# Reading the Glutamate Face of TnpV: A Nanobody Design Review

The most distinctive feature of this site is a glutamate close to the end of the target's chain. It sits on a helix and offers a binder two things at once: an acidic side chain and a reachable stretch of backbone. Around it lie more helical acids, a few greasy side chains between them, and a loop rich in tyrosine. The target is the TnpV protein from Bacillota, possibly one domain of it, and the binder is a nanobody. All structures and binding effects described here are inferred by computation; none has been observed in an experiment.

Target: MKIKYHKVGDYYYPNLEINKDKVHLSKYGRMKLIFMKEYQKGLYFKLLSTNELNNYLQTIDVEASELYDQLLVDFKKKRNITGNMKEKNQMLWIQEMNNVEICIDELIKNEVIYA

Starting nanobody: QVQLVESGGGLVQAGGSLRLSCAASGIIFRTYRMGWYRQAPGKERELVAGIGLLGAITYYADSVKGRFTISRDNAKNTVYLQMNSLKPEDTAVYYCAASRTLDFSNAYWGQGTQVTVSS

Folding the sequences together gives this model.
């Protein structure tokens, strides 16, 4: 991914132009937006007034997605969740994947979103 | 208690290379953005390079793009700055920073390591 940067005060923020479309937030970016509007109002309005909000949220979204991918690999390995399990017992596979998703969501919320 | 310990600074001739390391303890390293800042005498501390939680996102000051590379090893709780094609203008104290935020507000800071580039 090619990332451009810009400076706001003494800080550098990435400009994420991933798809040439409007900024699209996944689940974690939307979670961060909701959290900021409720609990980080000063930061929210600062970023909104400087037109940096979308870049900020996209950066969080990319970071959360990166962490999600790593955690998914780790959890599937530790719990032996395999394609063979999916083929032989689809209901068990679904249950295990749902449990992993809950664990990953909790971790990302606490360590990245609610930070 | 959080500790950030820099190493790898020193004296080098212009055109040379140095690799800075910063070992972190007392934090869950993968949940912190890491950065390298520098401060030359009489100047404000400036961000040189930053790196996201697992390394997919990196950023560099314009003055160092193409010459410096930031990286991290989350298994060793260490962030690196590879500095190539060094110039006298790169002379400064280099500081490692760790923050939960993208703007490095309320960051933890290391003690700094001196980099001196002779002409």
């Amino acid at each position: 991914m090619k990332i451009k940067y810009h400076k706001v005060g003494d800080y550098y923020y990435p400009n994420l132009e991933i798809n040439k479309d409007k900024v699209h937030l996944s689940k974690y970016g939307r979670m961060k937006l909701i959290f900021m509007k409720e609990y980080q109002k000063g930061l929210y309005f600062k970023l909104l007034s400087t037109n940096e909000l979308n870049n900020y949220l996209q950066t969080i979204d990319v970071e959360a997605s990166e962490l999600y991918d790593q955690l998914l690999v780790d959890f599937k390995k530790k719990r032996n969740i395999t394609g063979n399990m999916k083929e032989k017992n689809q209901m068990l596979w679904i249950q295990e994947m749902n449990n992993v998703e809950i664990c990953i969501d909790e971790l990302i919320k606490n360590e990245v979103i609610y930070a | 208690q959080v500790q950030l310990v820099e190493s790898g600074g020193g004296l080098v001739q212009a055109g040379g290379s140095l690799r800075l390391s910063c070992a972190a303890s007392g934090i869950i390293f993968r949940t912190y953005r890491m950065g390298w800042y520098r401060q030359a005498p009489g100047k404000e501390r400036e961000l040189v390079a930053g790196i996201g939680l697992l390394g997919a996102i990196t950023y560099y000051a314009d003055s160092v793009k193409g010459r410096f590379t930031i990286s991290r090893d989350n298994a060793k709780n260490t962030v690196y700055l590879q500095m190539n094609s060094l110039k006298p203008e790169d002379t400064a104290v280099y500081y490692c920073a760790a923050s939960r935020t993208l703007d490095f507000s309320n960051a933890y800071w290391g003690q700094g390591t001196q980099v001196t580039v002779s002409s």

Numbering runs sequentially along each chain, so the nanobody positions do not follow a standard antibody scheme.

The glutamate is Glu111. In the starting model, the binder's Arg100 hydrogen-bonds to its backbone and the binder's Thr31 rests against it. The binder's Arg33 pairs with the target's Glu63, its Leu54 covers Glu66, Leu67 and Gln70, and its Leu102 sits on Tyr56, Thr59 and Ile60. The starting design is the first current lead.

## The Leu67 edge and the Tyr56 patch

The first variant carries R30S, in CDR1. What R30S does, basically, is reduce binding, according to the prediction. In the current lead, the binder's Arg30 lies against the target's Leu67; the serine has no reliably modeled position there. Serine is shorter and uncharged, so it probably cannot cover the same ground. The starting design remains the current lead.

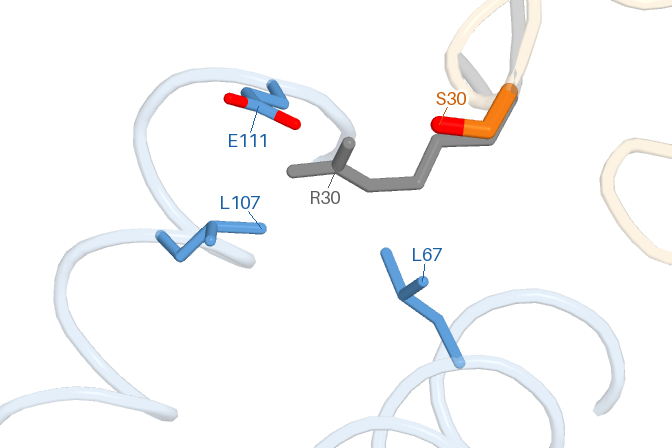
Close-up of R30S laid onto the earlier pose, with the old side chain in gray, the new one in orange, and the target's Leu67, Leu107 and Glu111 in blue. Here and below, any dashes link polar atoms that lie close in one sampled model; some don't hold up in repeat predictions, and the text doesn't count them.

The next variant combines three swaps: I57L in CDR2, with R100L and L102W in CDR3. Binding with this trio is predicted to worsen. Before the change, the binder's Ile57 touches the target's Ile3 and Val62, Arg100 holds the Glu111 backbone and also contacts Ala115, and Leu102 covers Tyr56, Thr59 and Ile60. None of the three replacements settles into a dependable modeled position. Losing a positive charge beside Glu111 may contribute, but the cost cannot be divided among the swaps. The current lead is unchanged.

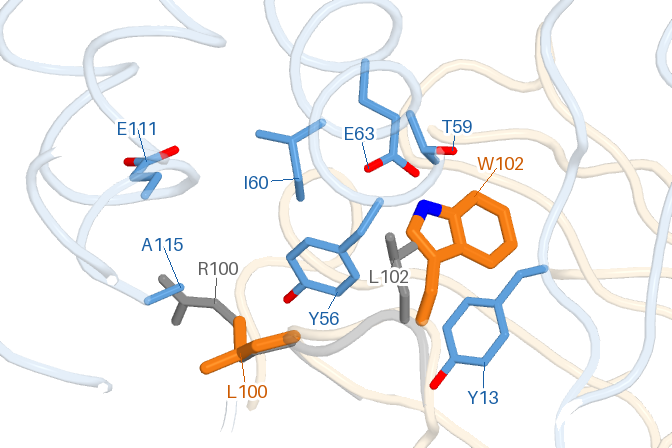
Close-up of L102W and R100L laid onto the earlier pose, with the target's Tyr13, Tyr56, Thr59, Ile60, Glu63, Glu111 and Ala115.

L102T changes the CDR3 leucine alone. Modeling suggests that, upon L102T, the binder loses affinity for the target. The binder's Leu102 starts out against the target's Tyr56, Thr59 and Ile60, and the model does not place the threonine there with any confidence. Threonine is smaller and more polar, which likely suits this mostly greasy patch less well. The leucine stays in the current lead.

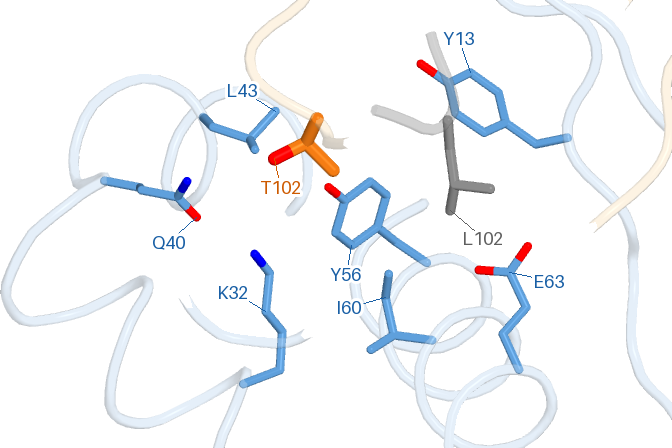
Close-up of L102T laid onto the earlier pose, with the target's Tyr13, Lys32, Gln40, Leu43, Tyr56, Ile60 and Glu63.

## The Val62 side and the acid at Glu63

I57K puts a lysine in CDR2. What happens to binding with I57K is that it stays about where it was, by prediction. The binder's Ile57 contacts the target's Ile3 and Val62; Lys57 keeps Val62 and gives up Ile3. Elsewhere, the binder's Arg33 loses its packing against Glu63, and Tyr59 loses its packing against Tyr12. Lysine's long carbon chain may be enough to preserve the Val62 contact. The swap is not carried forward.

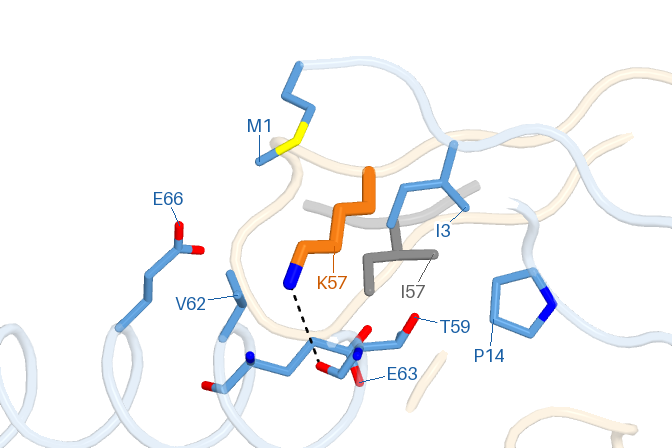
Close-up of I57K with the target's Met1, Ile3, Pro14, Thr59, Val62, Glu63 and Glu66.

R33Y replaces a CDR1 arginine with tyrosine. What R33Y does, basically, is reduce binding in the model. The binder's Arg33 both packs against the target's Glu63 and forms a salt bridge with it, whereas the position of Tyr33 is left uncertain. Tyrosine brings a ring but no positive charge, so the likely loss is the charge pairing with Glu63. Arg33 stays.

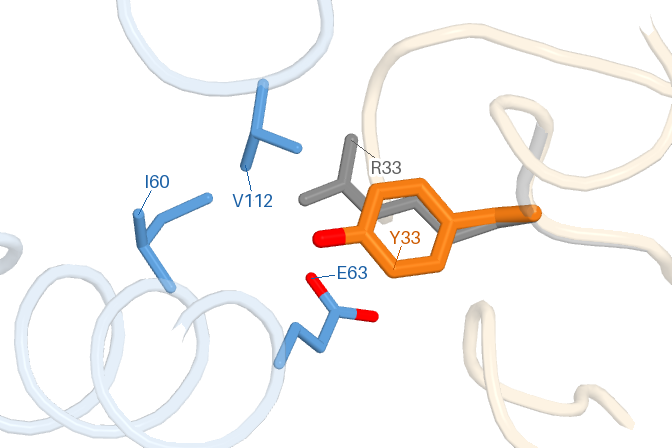
Close-up of R33Y laid onto the earlier pose, with the target's Ile60, Glu63 and Val112.

Another triple variant joins T58I in CDR2 to L102A and D103R in CDR3. Binding with these swaps is predicted to worsen. The binder's Thr58 has only a slight contact with the target's Ile3 and Tyr5, Leu102 covers the Tyr56 patch, and Asp103 rests on Tyr11. All three new side chains lack a trustworthy placement. Alanine is much smaller than leucine and may leave the patch poorly filled, though the variant does not show which swap matters most. The current lead is still the starting design.

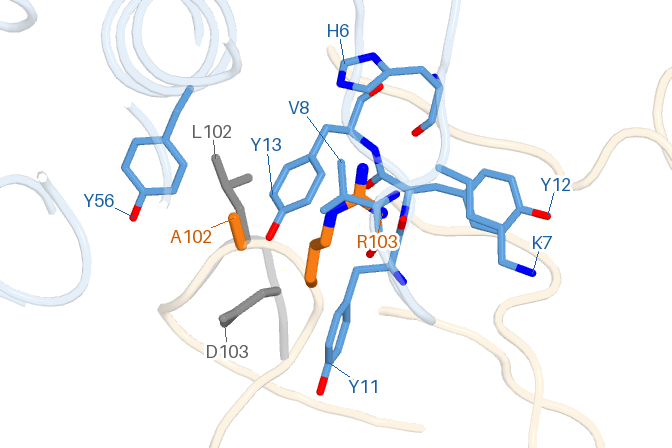
Close-up of L102A and D103R laid onto the earlier pose, with the target's His6, Lys7, Val8, Tyr11, Tyr12, Tyr13 and Tyr56.

## The Gln70 ridge and the Glu111 helix

L54M exchanges one greasy CDR2 side chain for another. Modeling suggests that, upon L54M, the binder gains affinity for the target. The binder's Leu54 lies against the target's Glu66, Leu67 and Gln70, and Met54 touches the same three residues. The contact pattern therefore does not explain the gain; methionine's more flexible chain may simply fit this ridge better. L54M is carried forward, and the design containing it becomes the current lead.

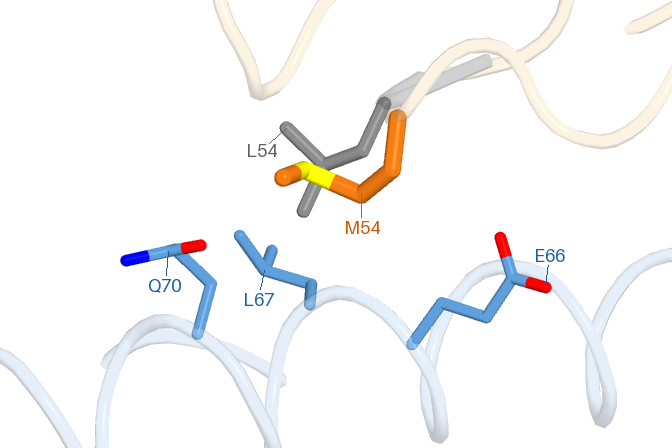
Close-up of L54M with the target's Glu66, Leu67 and Gln70.

R100I isolates the CDR3 arginine. What happens to binding with R100I is that it goes down, by prediction. In the current lead, the binder's Arg100 hydrogen-bonds to the backbone of the target's Glu111 and forms a salt bridge with its side chain. Ile100 keeps only a packing contact with Ala115. Isoleucine can offer neither the charge nor the hydrogen bond, which probably accounts for the drop. Arg100 is retained.

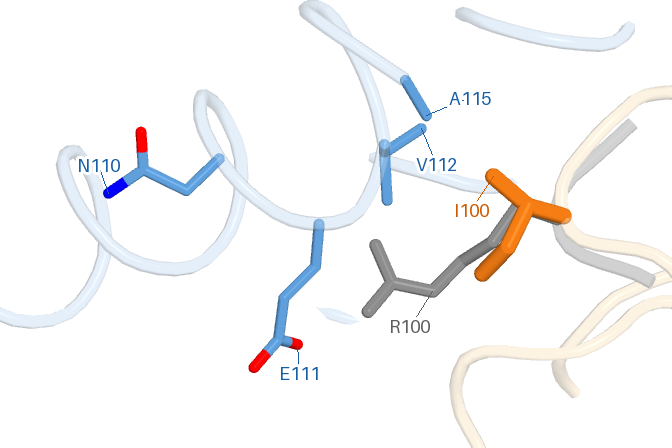
Close-up of R100I with the target's Asn110, Glu111, Val112 and Ala115.

T31Y places an aromatic ring in CDR1. What T31Y does, basically, is boost binding, and the predicted gain is large. The binder's Thr31 touches only the target's Glu111; Tyr31 keeps that contact and adds Leu67. The larger aromatic side chain can plausibly cover the greasy leucine while staying beside the acid. T31Y joins L54M in the current lead.

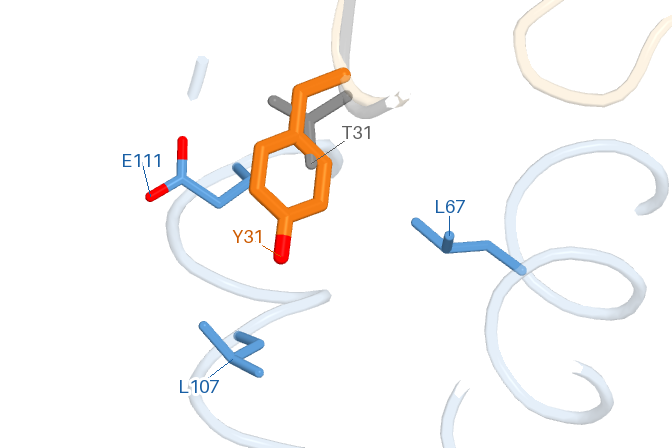
Close-up of T31Y with the target's Leu67, Leu107 and Glu111.

## Glu63, Tyr56 and the Tyr12 loop

The next variant contains R33I in CDR1, G50L in CDR2 and L102M in CDR3. Binding with the three together is predicted to worsen sharply. The binder's Arg33 has its salt bridge with the target's Glu63, Gly50 makes a marginal contact with Tyr12, and Leu102 covers Tyr56, Thr59 and Ile60. The model is unsure where any of the replacements sits. Isoleucine cannot pair with Glu63 by charge, a likely part of the problem, but the shares of the other two swaps remain unknown. None is kept.

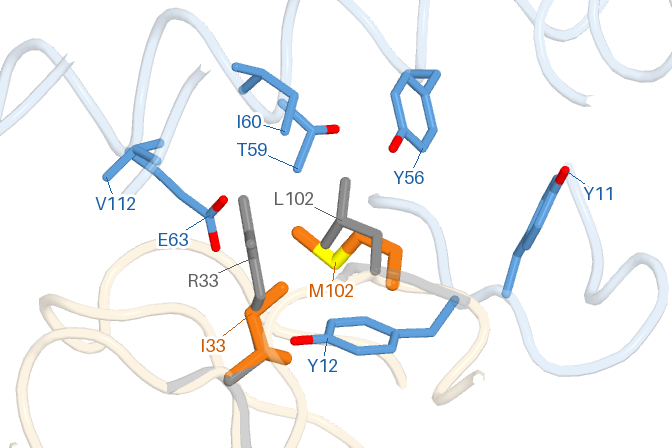
Close-up of L102M and R33I laid onto the earlier pose, with the target's Tyr11, Tyr12, Tyr56, Thr59, Ile60, Glu63 and Val112.

Y31I changes the new CDR1 tyrosine to isoleucine. Modeling suggests that, upon Y31I, the binder loses affinity for the target. The binder's Tyr31 spans the target's Leu67 and Glu111; Ile31 holds on to Glu111 but no longer reaches Leu67. Isoleucine is greasy but smaller and not aromatic, so greasiness alone seems insufficient here. Tyr31 remains.

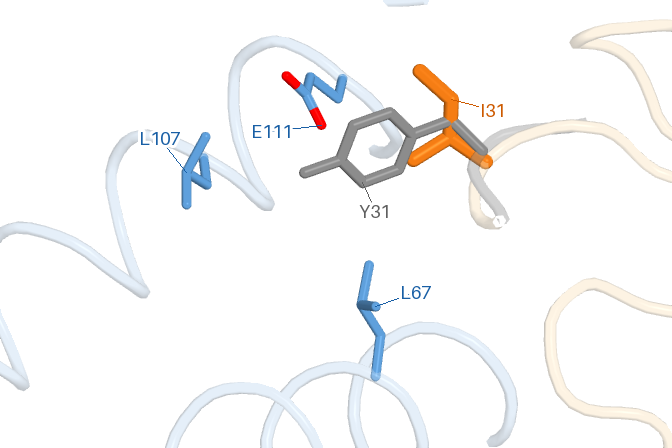
Close-up of Y31I with the target's Leu67, Leu107 and Glu111.

Y59F removes a hydroxyl from a CDR2 tyrosine. What happens to binding with Y59F is that it stays about level, by prediction. The binder's Tyr59 rests on the target's Tyr12, and so does Phe59, although the modeled pose shifts. The ring is kept, so the hydroxyl is probably not important at this position. The swap is left out of the current lead.

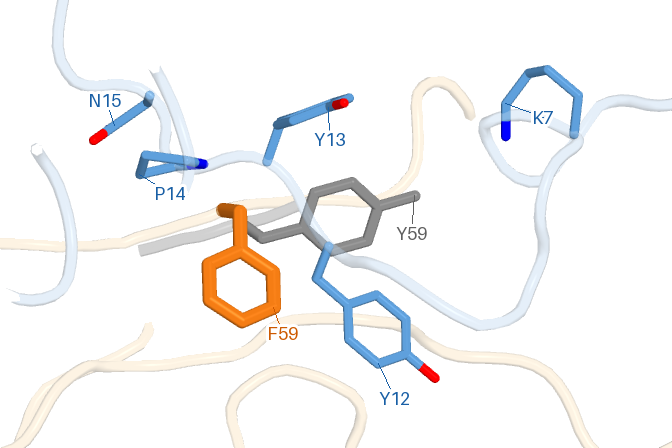
Close-up of Y59F with the target's Lys7, Tyr12, Tyr13, Pro14 and Asn15.

## The Val112 seam and Glu111 again

L53V trims a CDR2 leucine to valine. What L53V does, basically, is reduce binding, with a large predicted loss. The binder's Leu53 packs against the target's Glu63 and Val112, while its backbone hydrogen-bonds to Glu63. Val53 has no well-supported position. Valine is one carbon shorter, and the likeliest inference is that it fills this seam less well. Leu53 stays in place.

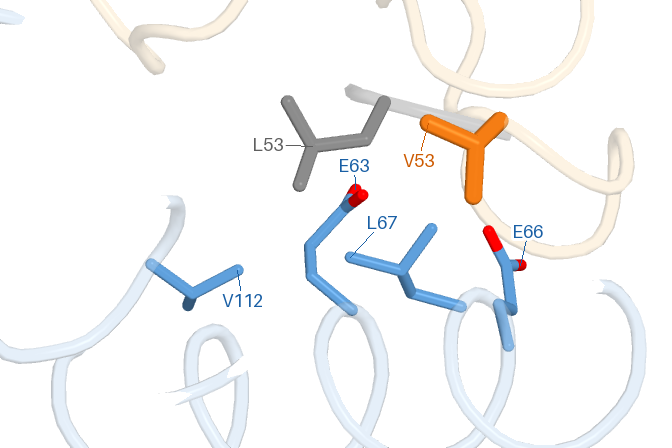
Close-up of L53V with the target's Glu63, Glu66, Leu67 and Val112.

Y31R puts a positive charge in CDR1 beside Glu111. Binding with Y31R is predicted to worsen by a large margin. The binder's Arg31 does form a salt bridge with the target's Glu111, and the neighboring Arg30 gains one too. The binder's Ala56 also picks up packing on Glu66. In exchange, position 31 loses Leu67 and the binder's Arg100 loses its salt bridge with Glu111. Several arginines near one acid probably compete for it, so added charge does not replace the tyrosine's cover. Tyr31 remains.

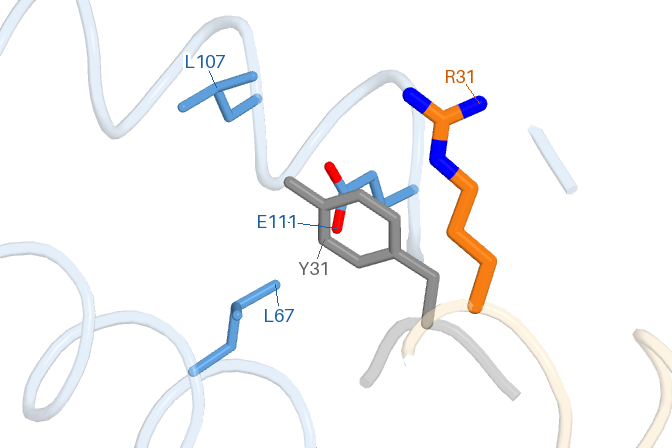
Close-up of Y31R with the target's Leu67, Leu107 and Glu111.

R100Y swaps the CDR3 arginine for tyrosine. Modeling suggests that, upon R100Y, the binder loses a great deal of affinity for the target. The binder's Arg100 packs on the target's Glu111 and pairs with its charge; the model gives Tyr100 no clear place. Tyrosine is polar and aromatic but not positively charged, which is the probable weakness next to this acid. The current lead keeps Arg100.

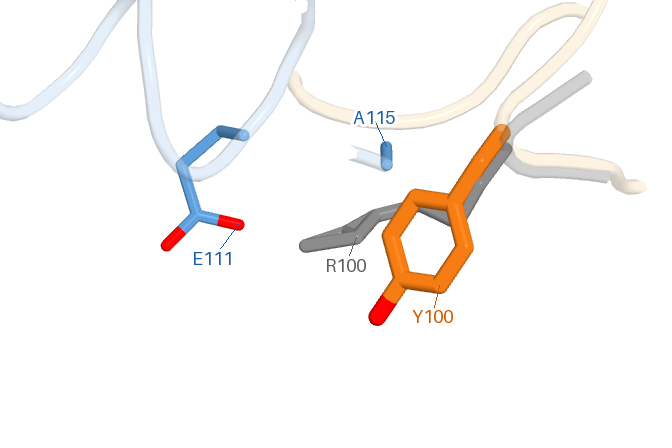
Close-up of R100Y laid onto the earlier pose, with the target's Glu111 and Ala115.

## The Tyr12 loop and the Leu43 corner

The next variant brings together Y31Q in CDR1 with G50N and Y59I in CDR2. What happens to binding with this trio is that it goes down steeply, by prediction. The binder's Gln31 hydrogen-bonds to the target's Glu111 but loses Leu67. Asn50 has no lasting contact, and Ile59 moves from Tyr12 to Tyr13 as the pose shifts. The binder's Arg100 gains a hydrogen bond to the Asn110 backbone but loses its salt bridge with Glu111. Glutamine lacks the ring that covers Leu67, a plausible contributor, yet the three effects cannot be separated. The current lead is unchanged.

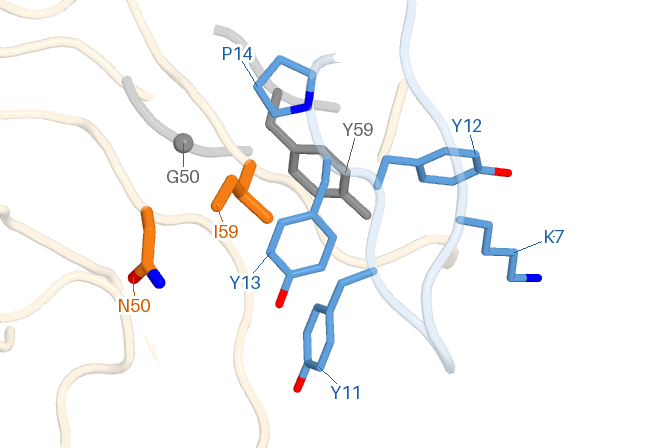
Close-up of Y59I and G50N with the target's Lys7, Tyr11, Tyr12, Tyr13 and Pro14.

I51F enlarges a CDR2 side chain. What I51F does, basically, is reduce binding in the model. The binder's Ile51 has only a faint contact with the target's Tyr12, and Phe51 has no stable one. The binder's Ala56 gains packing on Glu66, which evidently does not compensate. The bulkier ring may disturb its surroundings, though the contacts alone do not settle the cause. Ile51 is retained.

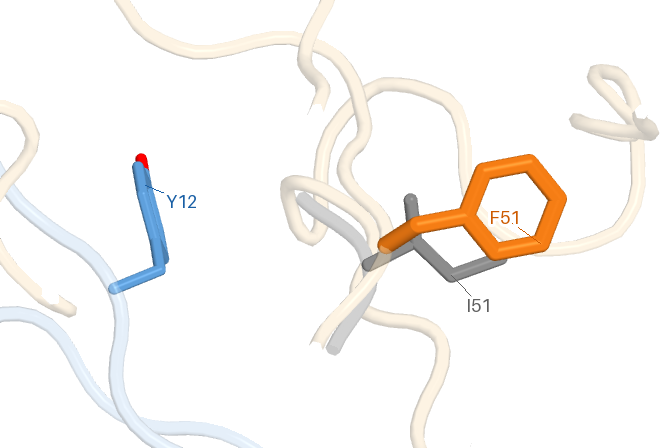
Close-up of I51F with the target's Tyr12.

Another triple variant carries A56G and Y59A in CDR2 and D103E in CDR3. Binding with these swaps is predicted to improve. The binder's position 56 touches the target's Glu66 only lightly before and after, while position 59 goes from packing on Tyr12 to grazing it. At position 103, Asp103 contacts Tyr11; Glu103 contacts Tyr11 and Leu43 and hydrogen-bonds to Tyr56. Glutamate keeps the acid on a longer arm, which may help explain the gain, but the pose shifts and no swap is tested alone. All three are carried forward with T31Y and L54M.

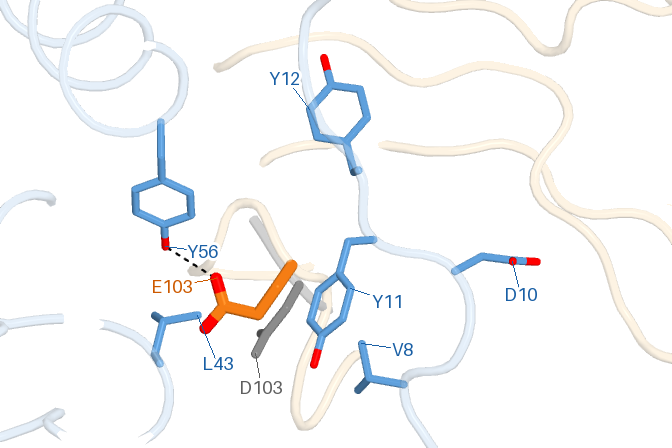
Close-up of D103E with the target's Val8, Asp10, Tyr11, Tyr12, Leu43 and Tyr56.

A59F returns a ring to position 59 in CDR2. Modeling suggests that, upon A59F, the binder roughly retains its affinity for the target. The binder's Ala59 only grazes the target's Tyr12; Phe59 packs on Tyr5 and His6 instead, and the pose shifts again. Extra contact from the larger side chain seems to bring little net benefit here. Ala59 stays in the current lead.

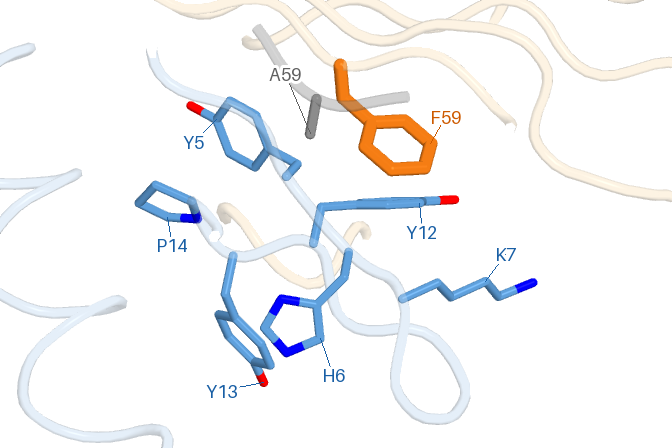
Close-up of A59F with the target's Tyr5, His6, Lys7, Tyr12, Tyr13 and Pro14.

The overall best design is therefore the starting nanobody with T31Y, L54M, A56G, Y59A and D103E. It is predicted to bind far better than the start, and its modeled interface is confident.

Final nanobody: QVQLVESGGGLVQAGGSLRLSCAASGIIFRYYRMGWYRQAPGKERELVAGIGLMGGITAYADSVKGRFTISRDNAKNTVYLQMNSLKPEDTAVYYCAASRTLEFSNAYWGQGTQVTVSS

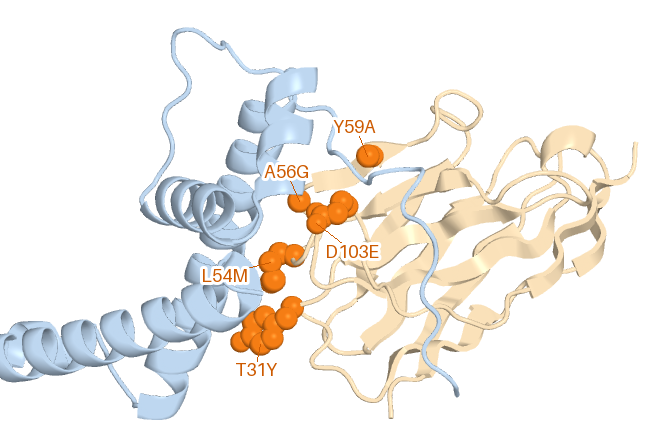
The whole final complex, with the target in pale blue, the binder in pale orange, and the side chains that differ from the start as orange spheres.

## What this target wants from a binder

The predictions favor positive charge at selected points facing the acids. The binder's Arg100 serves Glu111 through both backbone and side chain, and neither isoleucine nor tyrosine replaces it in the models. Arg33 serves Glu63; tyrosine alone is predicted to be worse there, and isoleucine appears only in a losing trio. Arg30 is also worth keeping over serine, and in the final model it pairs with the target's Asp74. More charge is not automatically better, as arginine at position 31 shows.

Position 31 favors tyrosine, which covers Leu67 while touching Glu111. Threonine, isoleucine and arginine all fare worse in prediction, and glutamine appears only in a losing trio.

The greasy positions look particular about shape. Leucine is favored at 102, over Tyr56, Thr59 and Ile60: threonine alone is predicted to weaken binding, while tryptophan, alanine and methionine are seen only in losing combinations. Leucine is also favored over valine at 53, and methionine over leucine at 54. At 51, isoleucine is preferred to phenylalanine.

Other positions carry less weight or more doubt. Position 57 tolerates lysine, and 59 accepts tyrosine or phenylalanine in one background and alanine or phenylalanine in another, with isoleucine untested on its own. Glutamate at 103 is promising for its reach to Leu43 and Tyr56, but its benefit is not separated from that of A56G and Y59A. Gly50 is best left alone for now, since leucine and asparagine there occur only in variants with large predicted losses.

The predictions advise against removing the arginines that face Glu63 and Glu111, crowding Glu111 with further charge, or trimming the leucines at 53 and 102.